Biochemist: This site poses a problem of mixed chemistry. Acids and arginines sit close together, strands offer backbone groups that want hydrogen-bonding partners, and greasy side chains lie among them. A binder has to pair charges, match the backbone and cover the greasy parts without stranding a polar group. The target is a DUF982 domain-containing protein from Hyphomicrobiales, and the binder is an antibody Fv.
Target sequence: MNDRLWSEAVIIEAPGRQLRVESTRDAEICLRRYWPLKDGRALNLAREACQRALSGSASPDSARRAFVEAAREAEFEIRSWS
Starting antibody, heavy and light variable domains: VH: QVQLQESGPGLVKPSETLSLTCTVSGGSISSSNYLWGWIRQPPGKGLEWIGSINHRGSTNYNPSLKSRVTISVDTSKNQFSLKMNSMTAADTAVYYCARYGILVTFSSNKASPTEADYWGQGTLVTVSS VL: QSALTQPPSVSGAPGQRVAISCTGSSANIGAGDGVHWYQQLPRTAPKLLIYGNNKRASGVPDRFSGSQSGTSASLVITGLQPEDEADYFCQSLDFSTDAAVFGTGTKVTVL

The predicted pose of the binder on its target:
């Protein structure tokens, strides 16, 4: 019940598209179903951070930060605004 | 290197339909990575986005023009087209085609235009009363 | 749907710095897609200059830079050159209409 819109979305730039991710649930699905890497330290940390945030044992902000690091590990360009 | 070229009549009578075609070369319109858009610029004025289409024919239109605009795609010819009904003098403008990047919002799977990185040279369309 | 607001004109002498503002709303610039900038030289098509707030398109000199804060964006030209005399347009996605929206345009004059 802790899947709320992040206060700041993450826009990742992949070959051929830009993807706007706005919540921990969306990030979890991206990391599970649509991720270009099968393994990686930041990927594993982000999957865990998303699961903890969705269960309510961690903040959505911690999941967002971990997702950004997983995207950098996968060599995506991150586009965000201030 | 991608190039876009507009073609069509430069003169349209009032109340008639404008029909323009954009031919894409040096790249494929079938790519899922891009949207294909139309923009216009009245002489001496600013730019107005008309609409865009993806490779499968899904369209998105400027709400102020939506009732009179149809954009279509022909992937076998590497072309996309604009039809605009009920032309008036206010529709006199240079019409550009352009290639847009795509932003997908994950939750809705909606594809939206981002930056226009390649533009055609433009074609002046005059609506003569 | 309203255009993004830009000053009609700015001017500067060669070598000077000019800044062009682009003001929108929470539904467009403030929603975070990124602001894009185009240069339109006289009698030519617009050319992409800056995308995603601050990234320069290929071949664009580093004297051009962009930024975004809140519901506004800015294009800055340092070391102004005579060839920079052109019209400049910002663009954002409007999330309420899912439409690309251009700014009103700014003419840069080099004195």
């Amino acid at each position: 019940m802790n899947d709320r819109l992040w206060s700041e979305a993450v826009i990742i730039e992949a070959p051929g598209r830009q993807l706007r991710v706005e919540s921990t649930r969306d990030a979890e699905i991206c990391l599970r179903r649509y991720w270009p890497l099968k393994d990686g330290r930041a990927l594993n940390l982000a999957r865990e951070a998303c699961q903890r945030a969705l269960s309510g044992s961690a903040s959505p902000d911690s999941a967002r930060r971990a997702f950004v690091e997983a995207a950098r590990e996968a060599e995506f360009e991150i586009r965000s605004w201030s | 290197q991608v190039q876009l070229q507009e073609s069509g009549p430069g003169l349209v009578k009032p109340s008639e339909t404008l029909s323009l075609t954009c031919t894409v070369s040096g790249g494929s319109i079938s790519s899922s990575n891009y949207l294909w858009g139309w923009i216009r610029q009245p002489p001496g004025k600013g730019l107005e986005w008309i609409g865009s289409i993806n490779h499968r024919g899904s369209t998105n239109y400027n709400p102020s023009l939506k009732s009179r605009v149809t954009i279509s795609v022909d992937t076998s010819k590497n072309q996309f087209s604009l039809k605009m009904n009920s032309m008036t003098a206010a529709d006199t403008a240079v019409y550009y085609c352009a290639r847009y990047g795509i932003l997908v919002t994950f939750s809705s799977n909606k594809a939206s235009p981002t930056e226009a990185d390649y533009w055609g040279q433009g074609t002046l369309v005059t609506v003569s009363s | 749907q309203s255009a993004l607001t830009q000053p009609p004109s700015v001017s500067g002498a060669p070598g000077q710095r000019v800044a062009i503002s682009c003001t929108g709303s929470s539904a467009n610039i403030g929603a975070g897609d990124g602001v894009h900038w185009y240069q339109q030289l006289p009698r030519t098509a617009p050319k992409l200059l800056i995308y995603g707030n601050n990234k320069r398109a290929s071949g664009v000199p580093d004297r051009f830079s962009g930024s975004q804060s809140g519901t506004s964006a800015s294009l800055v030209i340092t070391g102004l050159q005579p060839e920079d005399e052109a019209d400049y347009f910002c663009q954002s996605l409007d999330f309420s209409t899912d439409a690309a929206v251009f700014g009103t345009g700014t003419k840069v004059t080099v004195l």

Structural biologist: Every structure and every verdict on binding here comes from computation, not from an experiment. Numbering runs sequentially along each chain. H: and L: mark the antibody's heavy and light chains, and residues without a prefix belong to the target. The starting antibody has no reliably modelled pose, so its contacts can't be described.

Biochemist: The first candidate carries L:N53Q, in CDR-L2. Asparagine and glutamine share an amide and differ by one methylene. Does that matter?

Structural biologist: The predicted effect is large and positive, so L:Q53 joins the parent sequence. In the new model, L:Q53 makes only loose contact with S80, near the target's C-terminus. With no trustworthy earlier pose to compare, the contacts don't explain the gain. The longer reach of glutamine may help, but that is a guess.

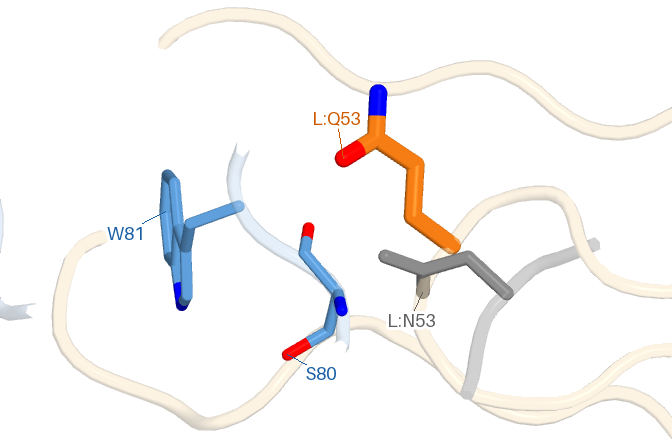
Close-up of L:N53Q near target S80 and W81, with the old side chain in gray, the new one in orange and the target's residues in blue. In every panel, a dashed line is a polar contact in that particular model; the text goes by what most predictions agree on, which may be fewer bonds.

Biochemist: Next is L:D33S, in CDR-L1. It trades a negative charge for a small, neutral hydroxyl. What does L:D33 do beforehand?

Structural biologist: This candidate scores above the parent sequence and replaces it. Beforehand, L:D33 lies loosely against I11, Q18 and W81, with no charged partner among them. L:S33 has no lasting contact with the target, and H:V104 loses its packing on L19. The gain therefore doesn't come from added contacts. One inference is that an unpaired acid costs more here than it returns.

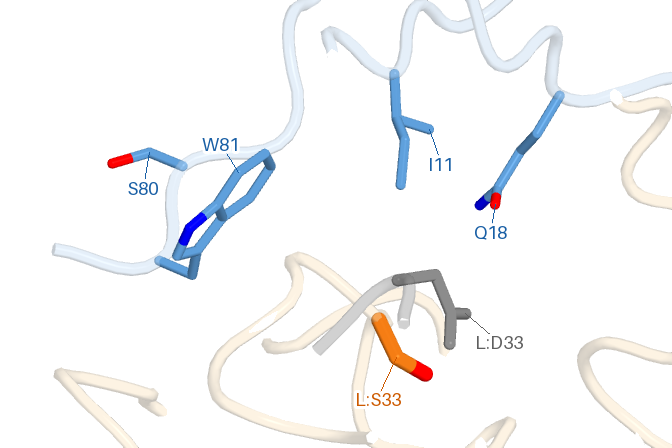
Close-up of L:D33S, with target I11, Q18, S80 and W81.

Biochemist: Now to CDR-H3, with H:S107K. The serine hydrogen-bonds to E22, and D26 is nearby. Can a lysine use those acids?

Structural biologist: Not in this model: predicted binding is much weaker, and the parent sequence keeps its serine. H:K107 finds no stable partner on the target, so the bond to E22 is gone. Neighbors suffer too. H:L103 comes off I11, while H:F106 loses its packing on I29 and its backbone pairing with R20. A new hydrogen bond from the backbone of L:A31 to R20 doesn't make up for this. The likely reason is that the long side chain disturbs the loop without reaching an acid.

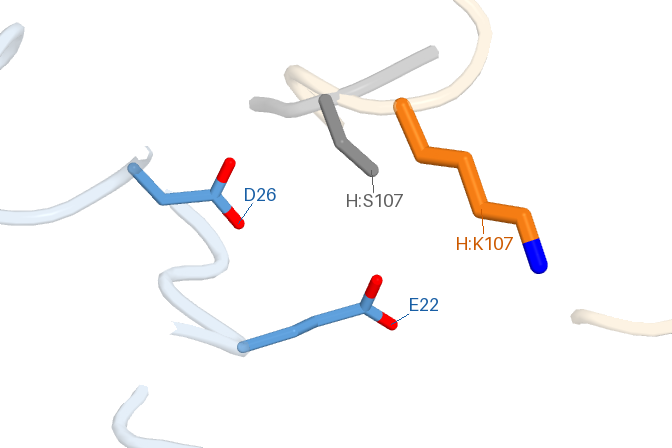
Close-up of H:S107K, with target E22 and D26.

Biochemist: Three residues earlier in the same loop comes H:V104E. The valine pairs through its backbone with Q18 and R20, and R17 is close by. Does a glutamate profit from that arginine?

Structural biologist: It forms the salt bridge to R17, yet the candidate scores below the parent sequence, which stays unchanged. The backbone pairing survives, and H:E104 also packs on L19. Elsewhere, the backbone of H:S107 bonds to D26, and the side chain of L:S69 bonds to the backbone of S82. On contacts alone this looks richer, so they don't explain the loss. A cost for placing a charge beside greasy L19 is one possibility.

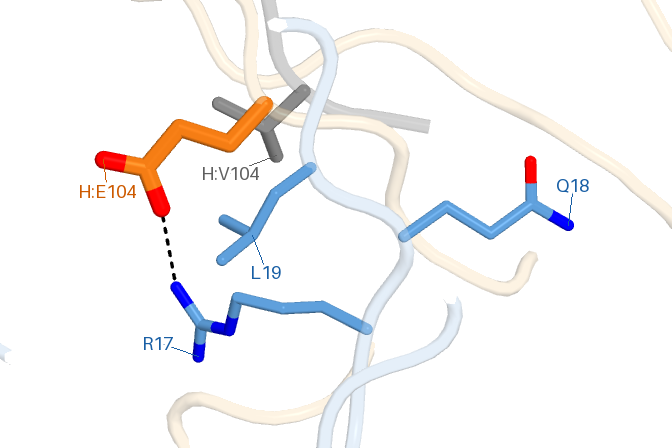
Close-up of H:V104E, with target R17, Q18 and L19.

Biochemist: H:A111Y lies further along CDR-H3, where the alanine doesn't steadily touch the target. Is there room for a large aromatic ring?

Structural biologist: The predicted effect is strongly negative, and the alanine stays. H:Y111 doesn't reach the target either, so the damage shows up elsewhere. H:F106 loses its backbone pairing with R20 and its packing on D26. H:S107 gives up E22 and bonds to D26 instead, through both backbone and side chain. The inference is that a bulky ring here shifts the loop from behind.

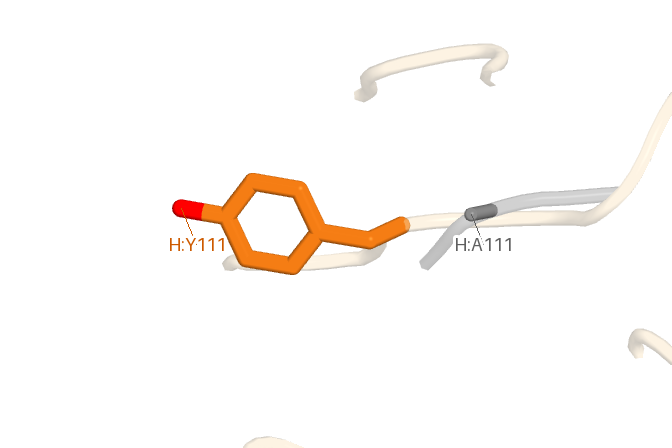
Close-up of H:A111Y, where no target residue is close enough to be drawn.

Biochemist: L:G32I puts a branched, greasy side chain in CDR-L1. The glycine sits lightly against I11, R79 and W81. Could isoleucine fill that space?

Structural biologist: Predicted binding drops sharply, and the model no longer settles on a reliable pose. The parent sequence keeps L:G32. With no dependable new pose, there are no new contacts to read. Glycine is the smallest and most flexible residue, so crowding is a reasonable suspicion.

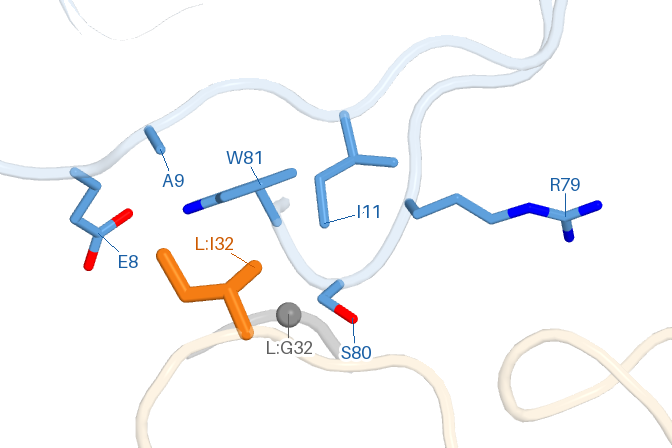
Close-up of L:G32I, with target E8, A9, I11, R79, S80 and W81.

Biochemist: H:F106W enlarges an aromatic side chain in CDR-H3. The phenylalanine packs on L19, D26, I29, C30 and Y34, and its backbone pairs with R20. Does a bigger ring cover more?

Structural biologist: This one falls far below the parent sequence, and again no pose can be trusted. H:F106 remains. Since the smaller ring is already surrounded by target residues, the extra bulk of tryptophan probably doesn't fit, though the failed model can't show where it clashes.

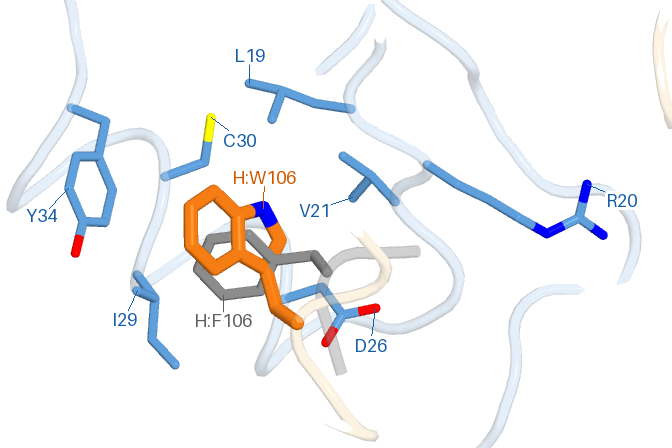
Close-up of H:F106W, with target L19, R20, V21, D26, I29, C30 and Y34.

Biochemist: H:V104I returns to the position where glutamate was tried. This time there is no charge, just one more carbon. What happens?

Structural biologist: Predicted binding is much weaker, so valine stays. H:I104 keeps the backbone pairing with Q18 and R20 and adds packing on L19, but H:N33 loses its contact with G16. Both replacements at this position are larger than valine, and both score lower. Tight space is an inference that fits the two.

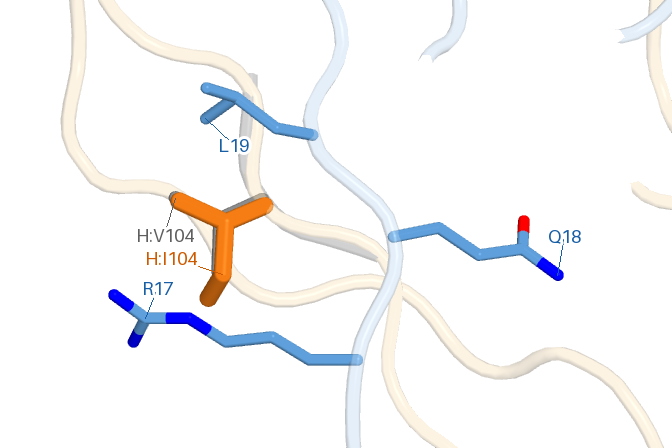
Close-up of H:V104I, with target R17, Q18 and L19.

Biochemist: In CDR-H1, H:S32Y swaps a small hydroxyl for a phenol. The serine's backbone hydrogen-bonds to R17. Does the ring add anything?

Structural biologist: It adds contact, but the candidate scores below the parent sequence and isn't adopted. The backbone bond to R17 holds, the ring of H:Y32 packs on the same arginine, and H:V104 now packs on R17 and L19. Nothing in these contacts accounts for the drop.

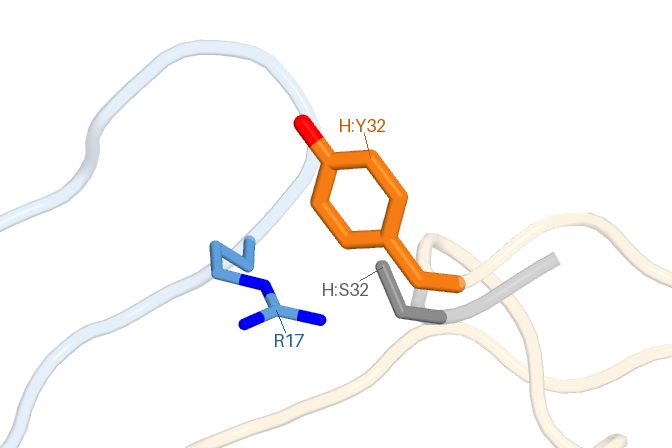
Close-up of H:S32Y, with target R17.

Biochemist: L:G52F places a ring in CDR-L2, where the glycine's backbone hydrogen-bonds to R79. Can phenylalanine stack on that arginine?

Structural biologist: It does pack on R79, and on Q18 as well, with the backbone bond intact. Even so, the predicted effect is negative, and the glycine stays. The visible contacts improve while the score falls, so they don't give the reason. Lost glycine flexibility may contribute.

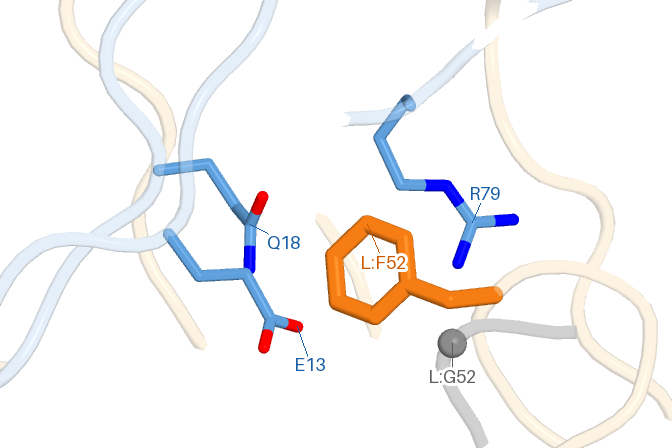
Close-up of L:G52F, with target E13, Q18 and R79.

Biochemist: H:F106I goes back to the position where tryptophan was tried, now with a smaller, non-aromatic side chain. Does it leave a hole?

Structural biologist: Predicted binding is stronger, and H:I106 enters the parent sequence. The isoleucine gives up the contact with Y34 but still packs on L19, D26, I29 and C30, and its backbone still pairs with R20. The backbone of L:A31 also gains a hydrogen bond to R20. A compact greasy side chain seems to suit this largely greasy surface better than a ring, which agrees with the poor result for tryptophan.

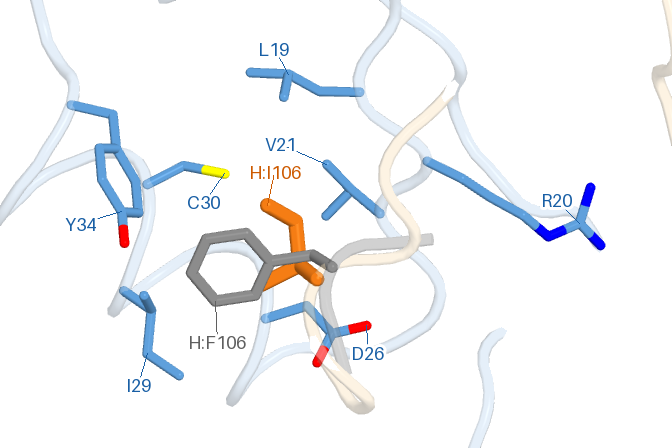
Close-up of H:F106I, with target L19, R20, V21, D26, I29, C30 and Y34.

Biochemist: H:S107K comes up again, this time beside H:I106 rather than H:F106. The serine now bonds to E22 through its side chain and to D26 through its backbone. Does the new neighbor change the answer?

Structural biologist: It does. This candidate scores above the parent sequence, and H:K107 is carried forward. The lysine now forms salt bridges with D3 and D26, packs on L5 and D26, and hydrogen-bonds to S23. Opposite charges explain the gain plausibly. The same mutation fails beside phenylalanine, so its value appears to depend on the residue next door.

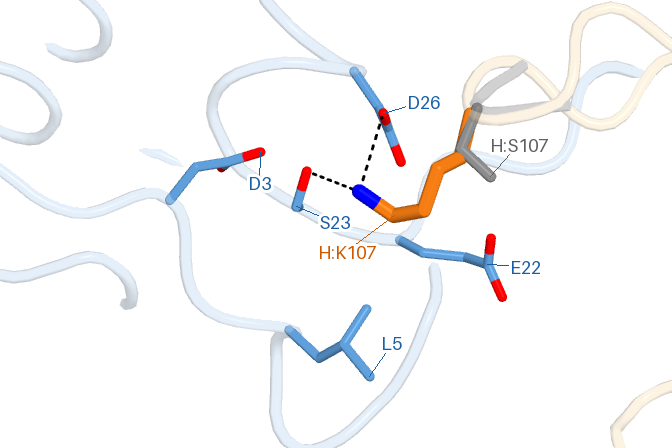
Close-up of H:S107K beside H:I106, with target D3, L5, E22, S23 and D26.

Biochemist: H:V104E also gets a second test, in this changed loop. Does the glutamate do better now?

Structural biologist: No, predicted binding is much weaker, a larger loss than before, and H:V104 stays. The salt bridge to R17 forms again and the backbone pairing with Q18 and R20 holds. H:T105 packs on R20, and L:G70 pairs with W81, backbone to backbone. Once more the contacts look good and the score doesn't, so the salt bridge evidently fails to pay for the change.

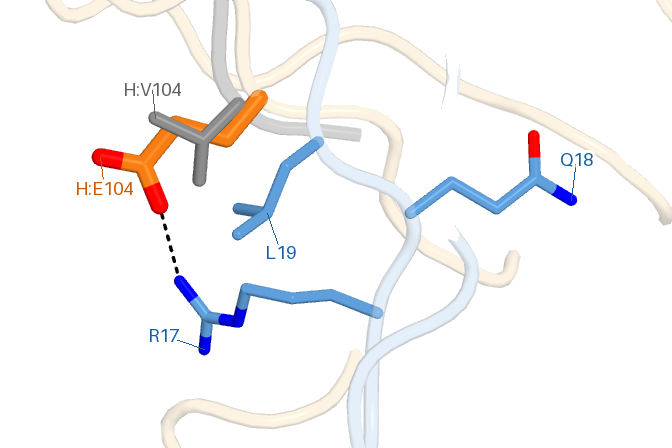
Close-up of H:V104E in the updated loop, with target R17, Q18 and L19.

Biochemist: H:T105S, next door, removes a single methyl group. The threonine touches R20 and E22 only lightly. Is the methyl missed?

Structural biologist: Hardly: the candidate scores level with the parent sequence, which stays as it is. H:S105 has the same light contacts with R20 and E22. Both side chains carry a hydroxyl, and the methyl seems to do little here.

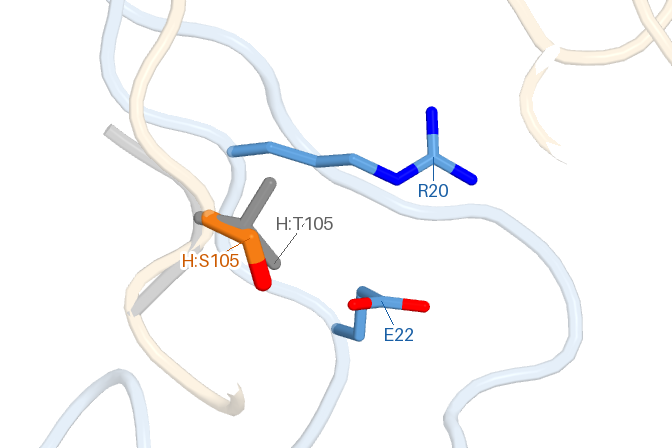
Close-up of H:T105S, with target R20 and E22.

Biochemist: H:I102S is at the start of this stretch of CDR-H3. The isoleucine packs on R17 and pairs through its backbone with Q18. Can a small polar residue stand in?

Structural biologist: The predicted effect is strongly negative, and H:I102 is kept. H:S102 still pairs with Q18 and adds bonds to G16, from both backbone and side chain. H:N33 bonds to R17, H:Y34 packs on G16, and H:V104 packs on R17. Against that, the isoleucine's packing on R17 disappears, and H:K107 loses its bond to S23. The likeliest reason is the missing greasy bulk, which the extra polar contacts don't replace.

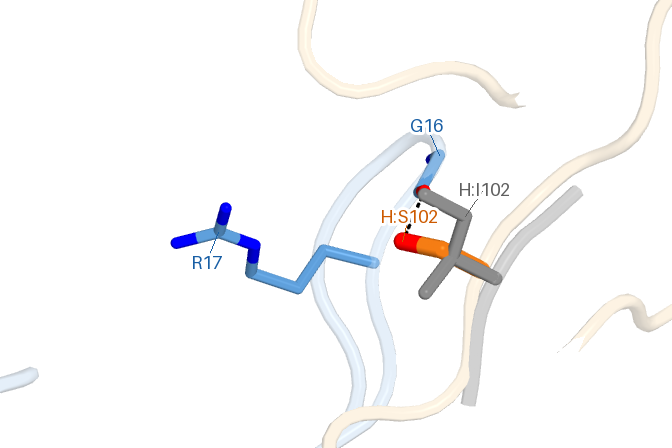
Close-up of H:I102S, with target G16 and R17.

Biochemist: So which sequence stands at the end?

Structural biologist: The one with L:N53Q, L:D33S, H:F106I and H:S107K. Its predicted binding is far stronger than the starting antibody's, and its modelled interface is confident.
Final antibody, heavy and light variable domains: VH: QVQLQESGPGLVKPSETLSLTCTVSGGSISSSNYLWGWIRQPPGKGLEWIGSINHRGSTNYNPSLKSRVTISVDTSKNQFSLKMNSMTAADTAVYYCARYGILVTIKSNKASPTEADYWGQGTLVTVSS VL: QSALTQPPSVSGAPGQRVAISCTGSSANIGAGSGVHWYQQLPRTAPKLLIYGQNKRASGVPDRFSGSQSGTSASLVITGLQPEDEADYFCQSLDFSTDAAVFGTGTKVTVL

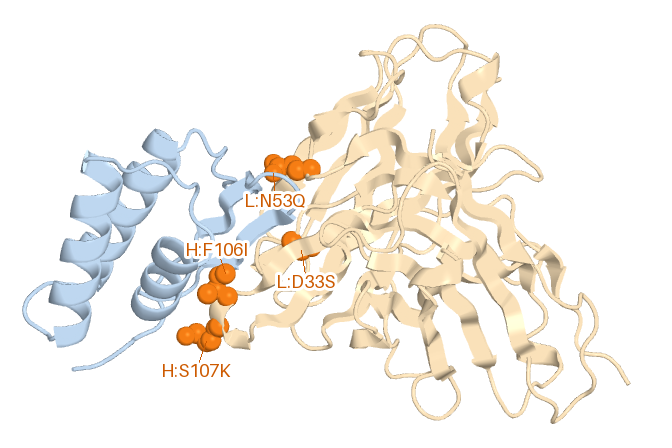
The whole final complex, with the target in pale blue, the binder in pale orange, and the side chains that differ from the start as orange spheres.

Biochemist: What does this target want from a binder?

Structural biologist: The predictions favor a CDR-H3 that pairs with the strand backbone at Q18 and R20 and keeps its side chains compact. Position H:104 favors valine; glutamate and isoleucine both score lower. H:106 favors isoleucine over phenylalanine, and tryptophan fares badly. H:102 needs greasy bulk over R17, since serine is much worse. H:107 favors lysine for D3 and D26, but only the version beside H:I106 succeeds. H:105 accepts threonine or serine.

Biochemist: And outside that loop?

Structural biologist: The light chain favors glutamine at L:53 and serine rather than an unpaired acid at L:33, though contacts explain neither well. Glycine is favored over the one bulky residue tried at both L:32 and L:52, as is serine over tyrosine at H:32. L:K55 forms modelled salt bridges with E13 and E77, and L:F95 packs on R20; neither position is varied, so their worth is untested. The main thing to avoid is adding bulk or charge just because it creates a contact: several candidates here gain contacts and still lose predicted binding.